# Tuning a two-helix minibinder against a bacterial dehydratase

The target was 3-hydroxyacyl-[acyl-carrier-protein] dehydratase from Bacillales: MLVKEGKKKSLTFNEILEILPQRYPMLLIDRVIEINDKEAHVVKNVSGNDPFFLGHFPQQKIFPGVLITEAMAQASIVLLANSNENAQEELDELPLLYRTNIKFLDVVTPGDQLLIKIELQKKVKNSAIVEGKVYVKERLVSSGILSFTKKVFEG

The starting binder had 64 residues: SRREERKRAMRAHLRVLHRGLNKEYNGVKAFLRRMGASEEDVRAVDEAQRRMRRVFREVYRQLS

Predicted complex (target, then binder):
Amino acid sequence: MLVKEGKKKSLTFNEILEILPQRYPMLLIDRVIEINDKEAHVVKNVSGNDPFFLGHFPQQKIFPGVLITEAMAQASIVLLANSNENAQEELDELPLLYRTNIKFLDVVTPGDQLLIKIELQKKVKNSAIVEGKVYVKERLVSSGILSFTKKVFEG
Amino acid sequence: SRREERKRAMRAHLRVLHRGLNKEYNGVKAFLRRMGASEEDVRAVDEAQRRMRRVFREVYRQLS
Repeated sequence: MLVKEGKKKSLTFNEILEILPQRYPMLLIDRVIEINDKEAHVVKNVSGNDPFFLGHFPQQKIFPGVLITEAMAQASIVLLANSNENAQEELDELPLLYRTNIKFLDVVTPGDQLLIKIELQKKVKNSAIVEGKVYVKERLVSSGILSFTKKVFEG
Repeated sequence: SRREERKRAMRAHLRVLHRGLNKEYNGVKAFLRRMGASEEDVRAVDEAQRRMRRVFREVYRQLS
């Protein structure tokens, strides 16, 4: 298949708010530039006014790796929700991140724009596995695997 | 139960994130001390960490 989609789908920030329960300052992603059933390309702009940087003057500010992972998780949830229905109880059905294996290959600093690429690897009834890659321009700064479940583990 | 379970799960997720961030700040402070950086540089990182903790305290409050 070469001509798969006749129309590119994107999501604005306001549309992301309809999917994700996180709010400022924990809502990290800004918009979805491309999404289908298997992958999403998502943008996060790293602002110099973000309160979470590691380091300070005179040191270079570095965006924390765990927040890169969180941004990937938020992008992943948007991908997973896009293939589902949109009923009200869907907020109670959103998958939860339960495992990550993420490499951090380069630093992220104020002014960087993160291009977060999420690709669905496996999806079953209550679980999903995605691969995430994060770029600044053409440099790969982070990559790894994120695992999600709709079940809340009790024991 | 459904909404309370999701709320509990979100709080648990935020606790993991908060712990991970604290480890990163602590790692930077420890690194700076090993490299002989001034205590002023270390205190600047500590102050940023305290601001981060305040943000998380507010986020937890909103989920309570």

The site combined loops and short helical stretches. Binder helix 1 lay across target P64, V66 and E70, while helix 2 met target P25, M26, F52 and H56. Below, target residues are labelled as such, and all others are the binder's.

All structures and outcomes came from computation, and none was measured experimentally. Each mutant was built on the best design so far, called the baseline, and compared with it.

## Mutant 1

The edit was A to G at position 48 in helix 2, where alanine grazed target P51 and F53. Predicted affinity increased, making this the baseline. G48 only brushed target L54 and G55, but E24 gained a hydrogen bond to target H56, and Y25 packed against that histidine. Removing the methyl group may have let this target loop settle differently against the binder.

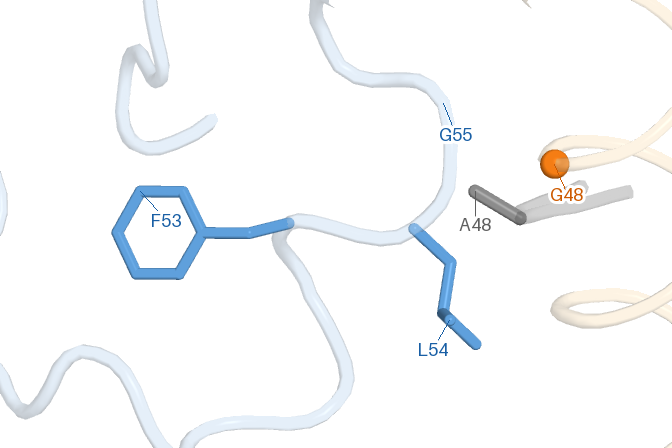
A to G at position 48 near target F53, L54 and G55, with the old side chain gray, the new orange and the target blue. The close-ups each come from a single predicted structure, whose polar contacts are dashed; the text follows the consensus of the predictions, so the two can differ.

## Mutant 2

In helix 1, G to M at position 20 replaced a residue that skimmed target V66. Predicted affinity was essentially unchanged, so glycine stayed. Methionine packed against target V66, but E24 lost contact with target P64 and G65, perhaps cancelling the benefit.

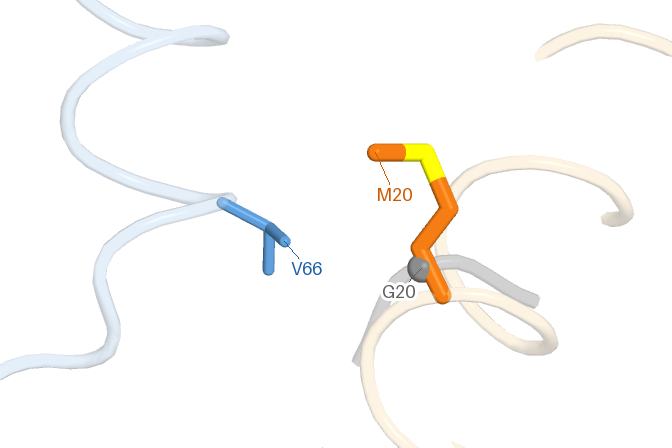
G to M at position 20 beside target V66.

## Mutant 3

This mutant combined H to Y at position 13, E to D at position 24 and D to Y at position 41. The original residues hydrogen-bonded to target E70, H56 and Q59, respectively. Predicted affinity decreased sharply, and no reliable pose emerged. Bulkier tyrosines or the shorter aspartate could have spoiled those bonds.

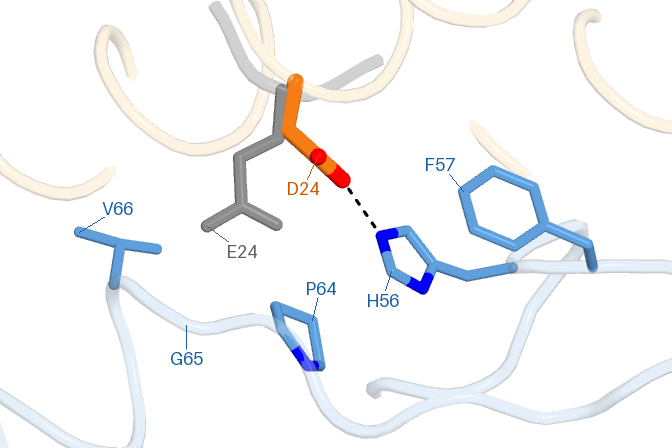
E to D at position 24 with target H56, F57, P64, G65 and V66.

## Mutant 4

E to W at position 24 came with F to Q at position 56. E24 had hydrogen-bonded to target H56 and the backbone of target G65 and V66, while F56 rested against target M26. A large decrease in predicted affinity followed, with the binder's placement uncertain. Tryptophan cannot mimic a carboxylate, and glutamine is a poor partner for methionine, so either may have contributed.

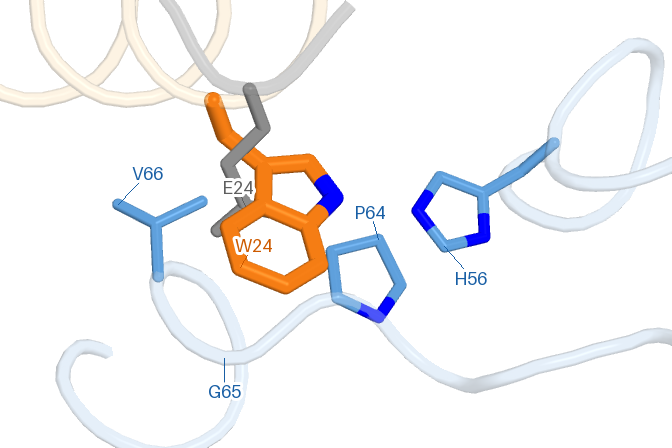
E to W at position 24 near target H56, P64, G65 and V66.

## Mutant 5

The edits were R to P at position 6, H to S at position 13 and D to E at position 41. R6 grazed target D92, while H13 and D41 hydrogen-bonded to target E70 and Q59. Predicted affinity decreased greatly. With no trustworthy pose, helix disruption by proline and serine's short reach were only possible explanations.

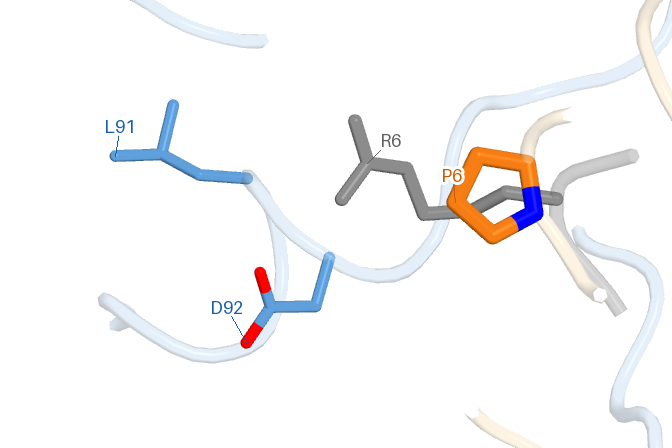
R to P at position 6 beside target L91 and D92.

## Mutant 6

E to D at position 5 accompanied V to I at positions 45 and 55. The old residues touched target F153, P58 and P25, respectively. Predicted affinity increased greatly, and all three edits entered the baseline.

I45 packed against target F57 and I55 against target P51 and F52, while D5 only brushed target V152. E24 also gained packing against target H56 and F57. The slightly larger isoleucines plausibly fitted the aromatic surfaces better, though no edit was tested alone.

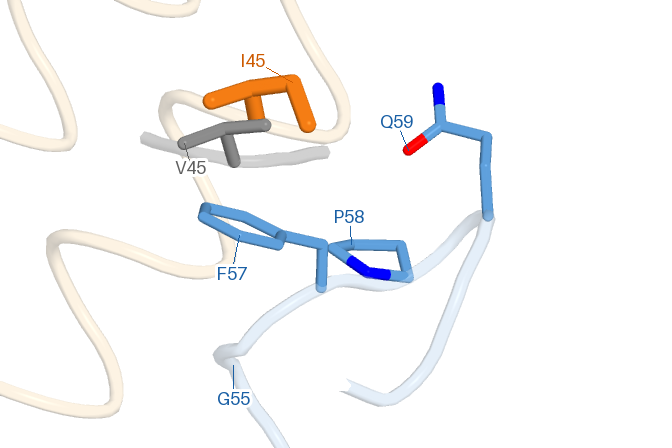
V to I at position 45 with target G55, F57, P58 and Q59.

## Mutant 7

This mutant carried A to I at position 9, H to R at position 13 and V to L at position 59. A9 skimmed target L96, H13 hydrogen-bonded to target E70, and V59 touched target P25 and M26. The decrease in predicted affinity was large. R13 formed a salt bridge with target E70 and L59 kept valine's partners, but the binder shifted and E24 stopped packing against target H56 and F57. That rearrangement may have outweighed the charge pairing.

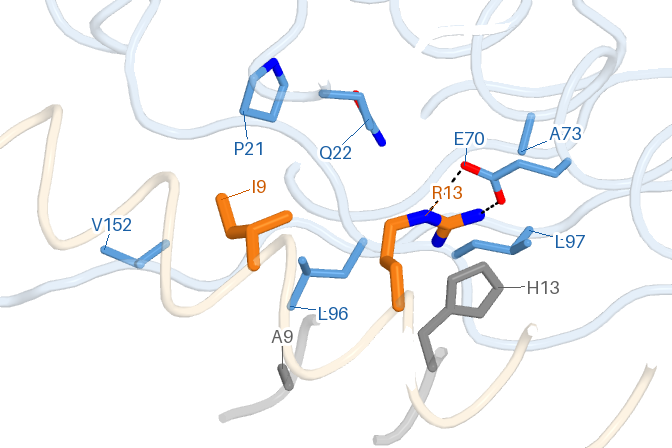
H to R at position 13 and A to I at position 9 near target P21, Q22, E70 and L96.

## Mutant 8

R to M at position 6 was paired with F to L at position 56. In this baseline R6 contacted target E93, L94 and L96, and F56 lay against target M26. Predicted affinity decreased steeply. Both replacements made only glancing contacts, and the pose moved, costing Y25 its hydrogen bond to the target G55 backbone. A looser hold on that loop was a plausible cause.

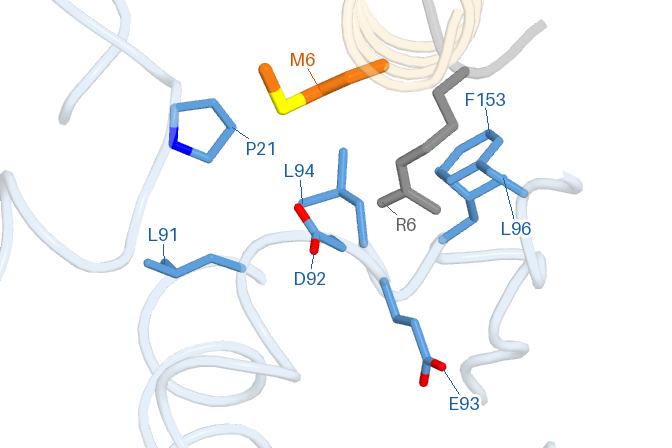
R to M at position 6 with target P21, E93, L94, L96 and F153.

## Mutant 9

Y to A at position 25 replaced a residue that lay along target G55, H56 and F57 and hydrogen-bonded to that loop's backbone. Predicted affinity decreased. Alanine scarcely reached target F57, and E24 and I55 lost packing too. This single edit suggested that tyrosine both gripped the loop and supported other contacts.

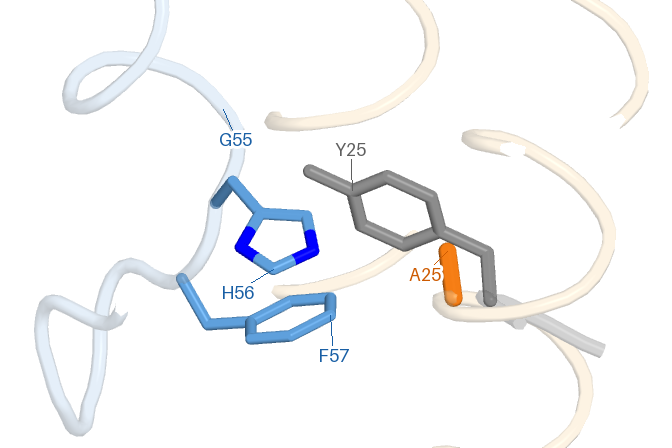
Y to A at position 25 beside target G55, H56 and F57.

## Mutant 10

The edits were R to Q at position 3 and E to M at position 24. R3 had no consistent target partner, whereas E24 hydrogen-bonded to target H56 and packed against target H56 and F57. Predicted affinity decreased sharply, leaving no dependable pose. Losing the carboxylate seemed the likelier cause, since methionine offers length without comparable hydrogen bonding.

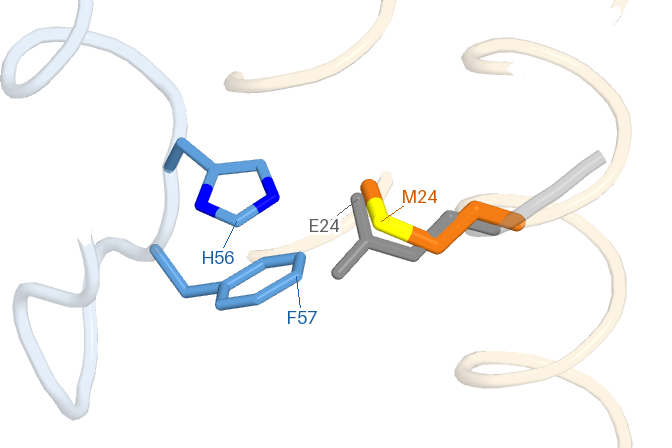
E to M at position 24, laid onto the baseline pose beside target H56 and F57.

## Mutant 11

A to S at position 9 and D to N at position 41 joined I to R at position 45. A9 and D41 grazed target L96 and Q59, and I45 rested against target F57. Predicted affinity showed a large decrease. R45 still reached target F57, but the pose changed and Y25 lost its bond to the target H56 backbone. A long, charged side chain may have unsettled the loop, although its effect was not isolated.

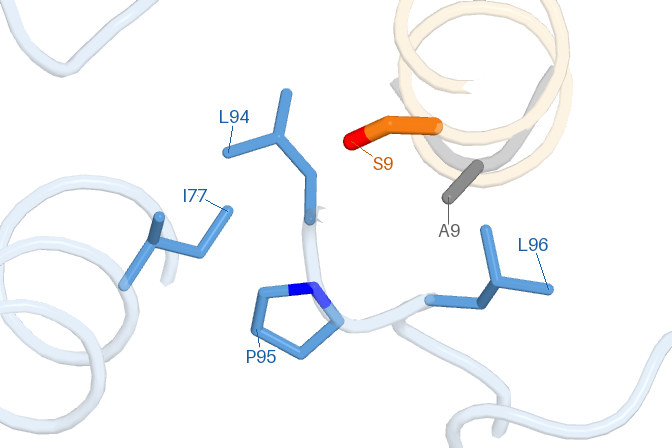
A to S at position 9 near target I77, L94, P95 and L96, with the old binder laid onto the new pose.

## Mutant 12

Here E to F at position 24 came with D to G at position 41 and Q to Y at position 62. E24 bonded to target H56, D41 brushed target Q59, and Q62 hydrogen-bonded to the target Y24 backbone. Predicted affinity decreased greatly, and the binder could not be placed reliably. Lost polar contacts or a helix loosened by glycine could have been responsible.

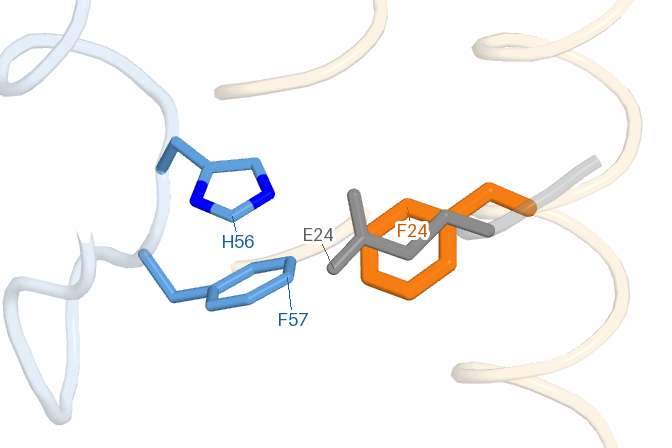
E to F at position 24, overlaid on the baseline pose with target H56 and F57.

## Mutant 13

This mutant had E to K at position 24, F to L at position 56 and Q to D at position 62. The old residues' partners included target H56, M26 and Y24, respectively. Predicted affinity decreased steeply, with no convincing pose. Among the possible reasons, lysine reversed the charge at position 24 and could not accept a hydrogen bond as glutamate can.

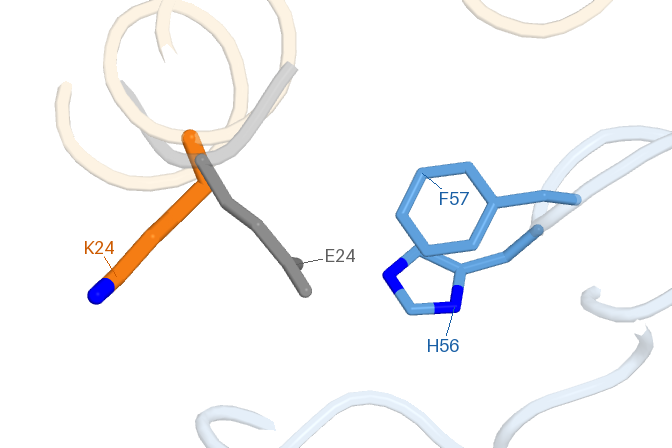
E to K at position 24, placed on the baseline pose near target H56 and F57.

## Mutant 14

H to S at position 13 was combined with M to S at position 52. H13 hydrogen-bonded to target E70, and M52 covered target F52 and G55. The result was a large decrease in predicted affinity. The pose was uncertain, but serine was probably too short for either role.

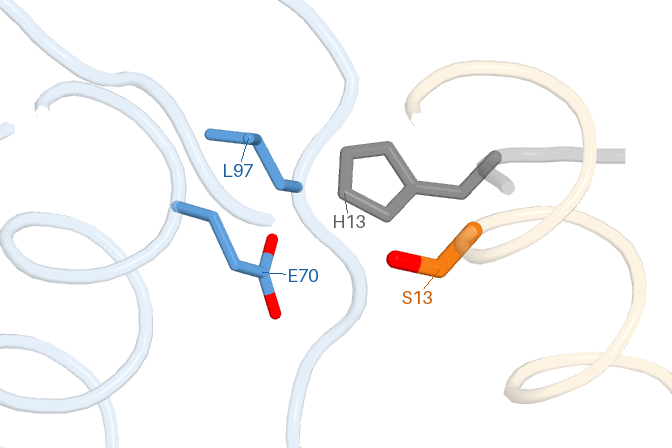
H to S at position 13 with target E70 and L97.

## Mutant 15

The edits were R to Y at position 6, A to M at position 9 and I to S at position 45. R6 contacted target E93, L94 and L96, A9 skimmed target L96, and I45 touched target F57. Predicted affinity decreased sharply. In a shifted pose, Y6 and M9 both packed against target P21 and L94, while neither S45 nor E24 packed against target F57. The new hydrophobic contacts apparently could not offset losses elsewhere.

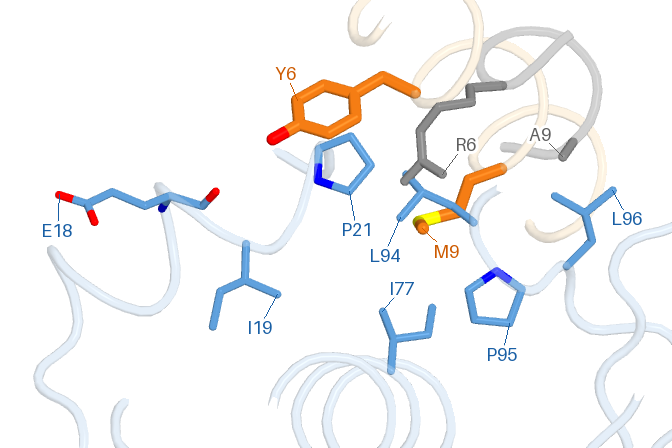
R to Y at position 6 and A to M at position 9 near target P21, I77 and L94, with the old binder laid onto the new pose.

## Mutant 16

L to R at position 17 accompanied G to Y at position 48 and I to L at position 55. L17 lay against target E70, G48 grazed target G55, and I55 met target P51 and F52. Predicted affinity decreased greatly, and no credible pose remained. Crowding at position 48 would fit the earlier preference for glycine over alanine, though the other edits may also have mattered.

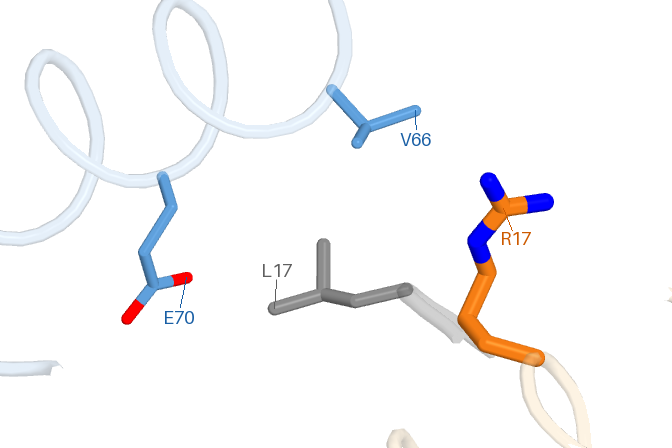
L to R at position 17, overlaid on the baseline pose beside target V66 and E70.

## Mutant 17

L to Y at position 21 was paired with R to L at position 51. L21 touched target P64 and V66, and R51 touched target L54. There was a decrease in predicted affinity. Both replacements kept those partners, and Y21 added a hydrogen bond to the target F52 backbone. However, E24 and Y25 lost contacts along target G55 to F57, perhaps because the larger ring disturbed that loop.

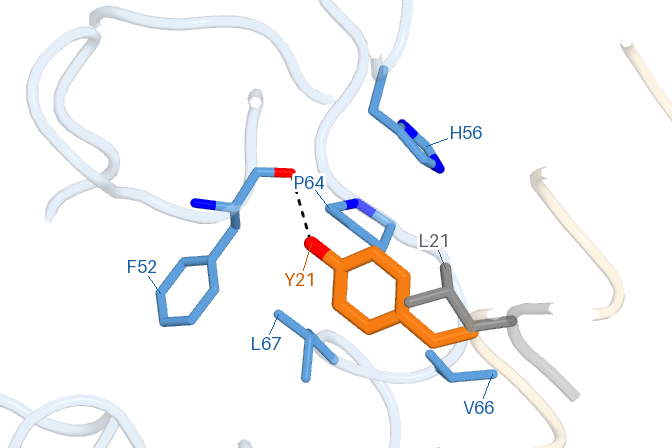
L to Y at position 21 with target F52, H56, P64, V66 and L67.

## Mutant 18

This mutant combined R to E at position 3, F to L at position 56 and V to A at position 59. R3 lacked a stable contact, F56 touched target M26, and V59 covered target P25 and M26. Predicted affinity decreased steeply. L56 and A59 still met target M26, but the binder shifted, Q62 lost its bond to target Y24, and D5 approached the like-charged target E93. Reduced hydrophobic bulk may have let helix 2 slip.

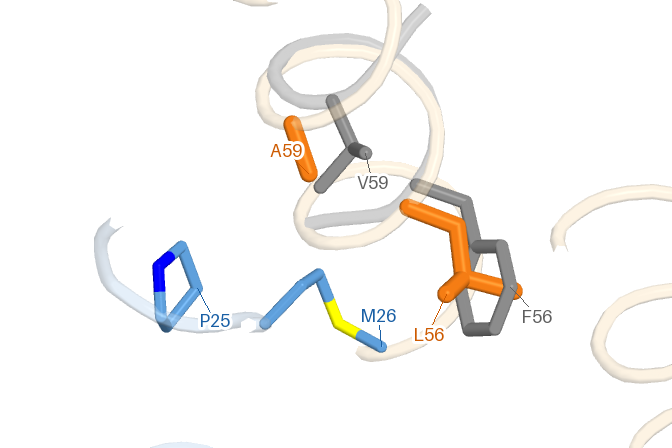
V to A at position 59 and F to L at position 56 beside target P25 and M26.

## Mutant 19

R to L at position 6 came with A to I at position 44. R6 packed against target E93 and L96 and bonded to the target L94 backbone, while A44 touched target P58. Predicted affinity increased, and both edits were kept.

L6 had no lasting target contact, whereas I44 spanned target P58 and Q59, and M10 gained packing against target Q22. These gains may have outweighed the packing that E24 and I45 lost with target F57, and F56 with target M26. Neither edit could be credited alone.

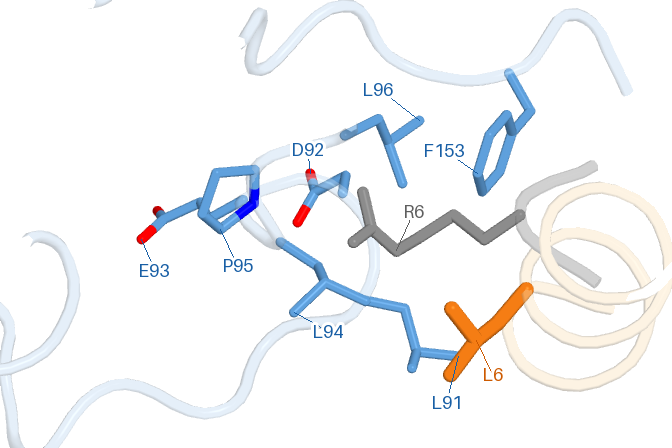
R to L at position 6 near target D92, E93, L94 and L96.

## The best design

Mutant 19 was best overall, with a large increase in predicted affinity over the start. It carried D5, L6, I44, I45, G48 and I55: SRREDLKRAMRAHLRVLHRGLNKEYNGVKAFLRRMGASEEDVRIIDEGQRRMRRIFREVYRQLS

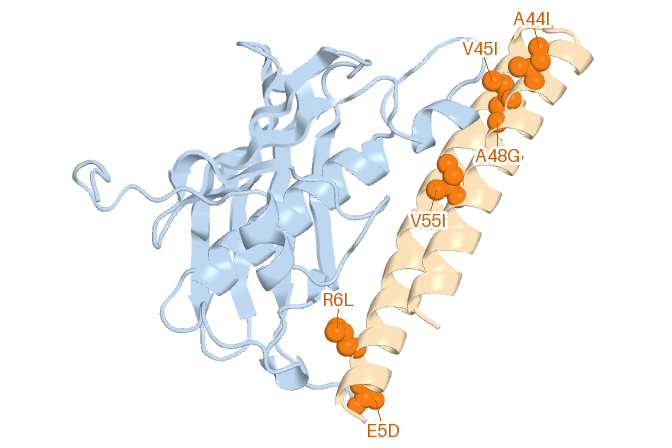
The final complex, with the target pale blue, the binder pale orange and side chains that differ from the start as orange spheres.

## What this target wants

The predictions favored a close fit to the target loop from G55 to Q59. On helix 1, that meant glutamate at position 24 bonding to target H56, and tyrosine at position 25 supplying a ring and a hydrogen bond. H13 bonded to target E70, while L17 and L21 provided nonpolar packing. Every mutant replacing H13 or E24 had far lower predicted affinity, although each also carried other edits.

On helix 2, the predictions favored glycine at position 48 and designs with isoleucine at positions 44, 45 and 55. Hydrophobic M52 and I55 covered target F52, V59 covered target P25 and M26, and polar R51 and Q62 bonded to the target backbone.

The predictions argued against trimming Y25 and, less directly, against adding bulk at position 48 or shrinking the hydrophobic residues of helix 2. They also disfavored gaining a salt bridge or extra packing at the cost of shifting the binder and loosening its hold around target H56.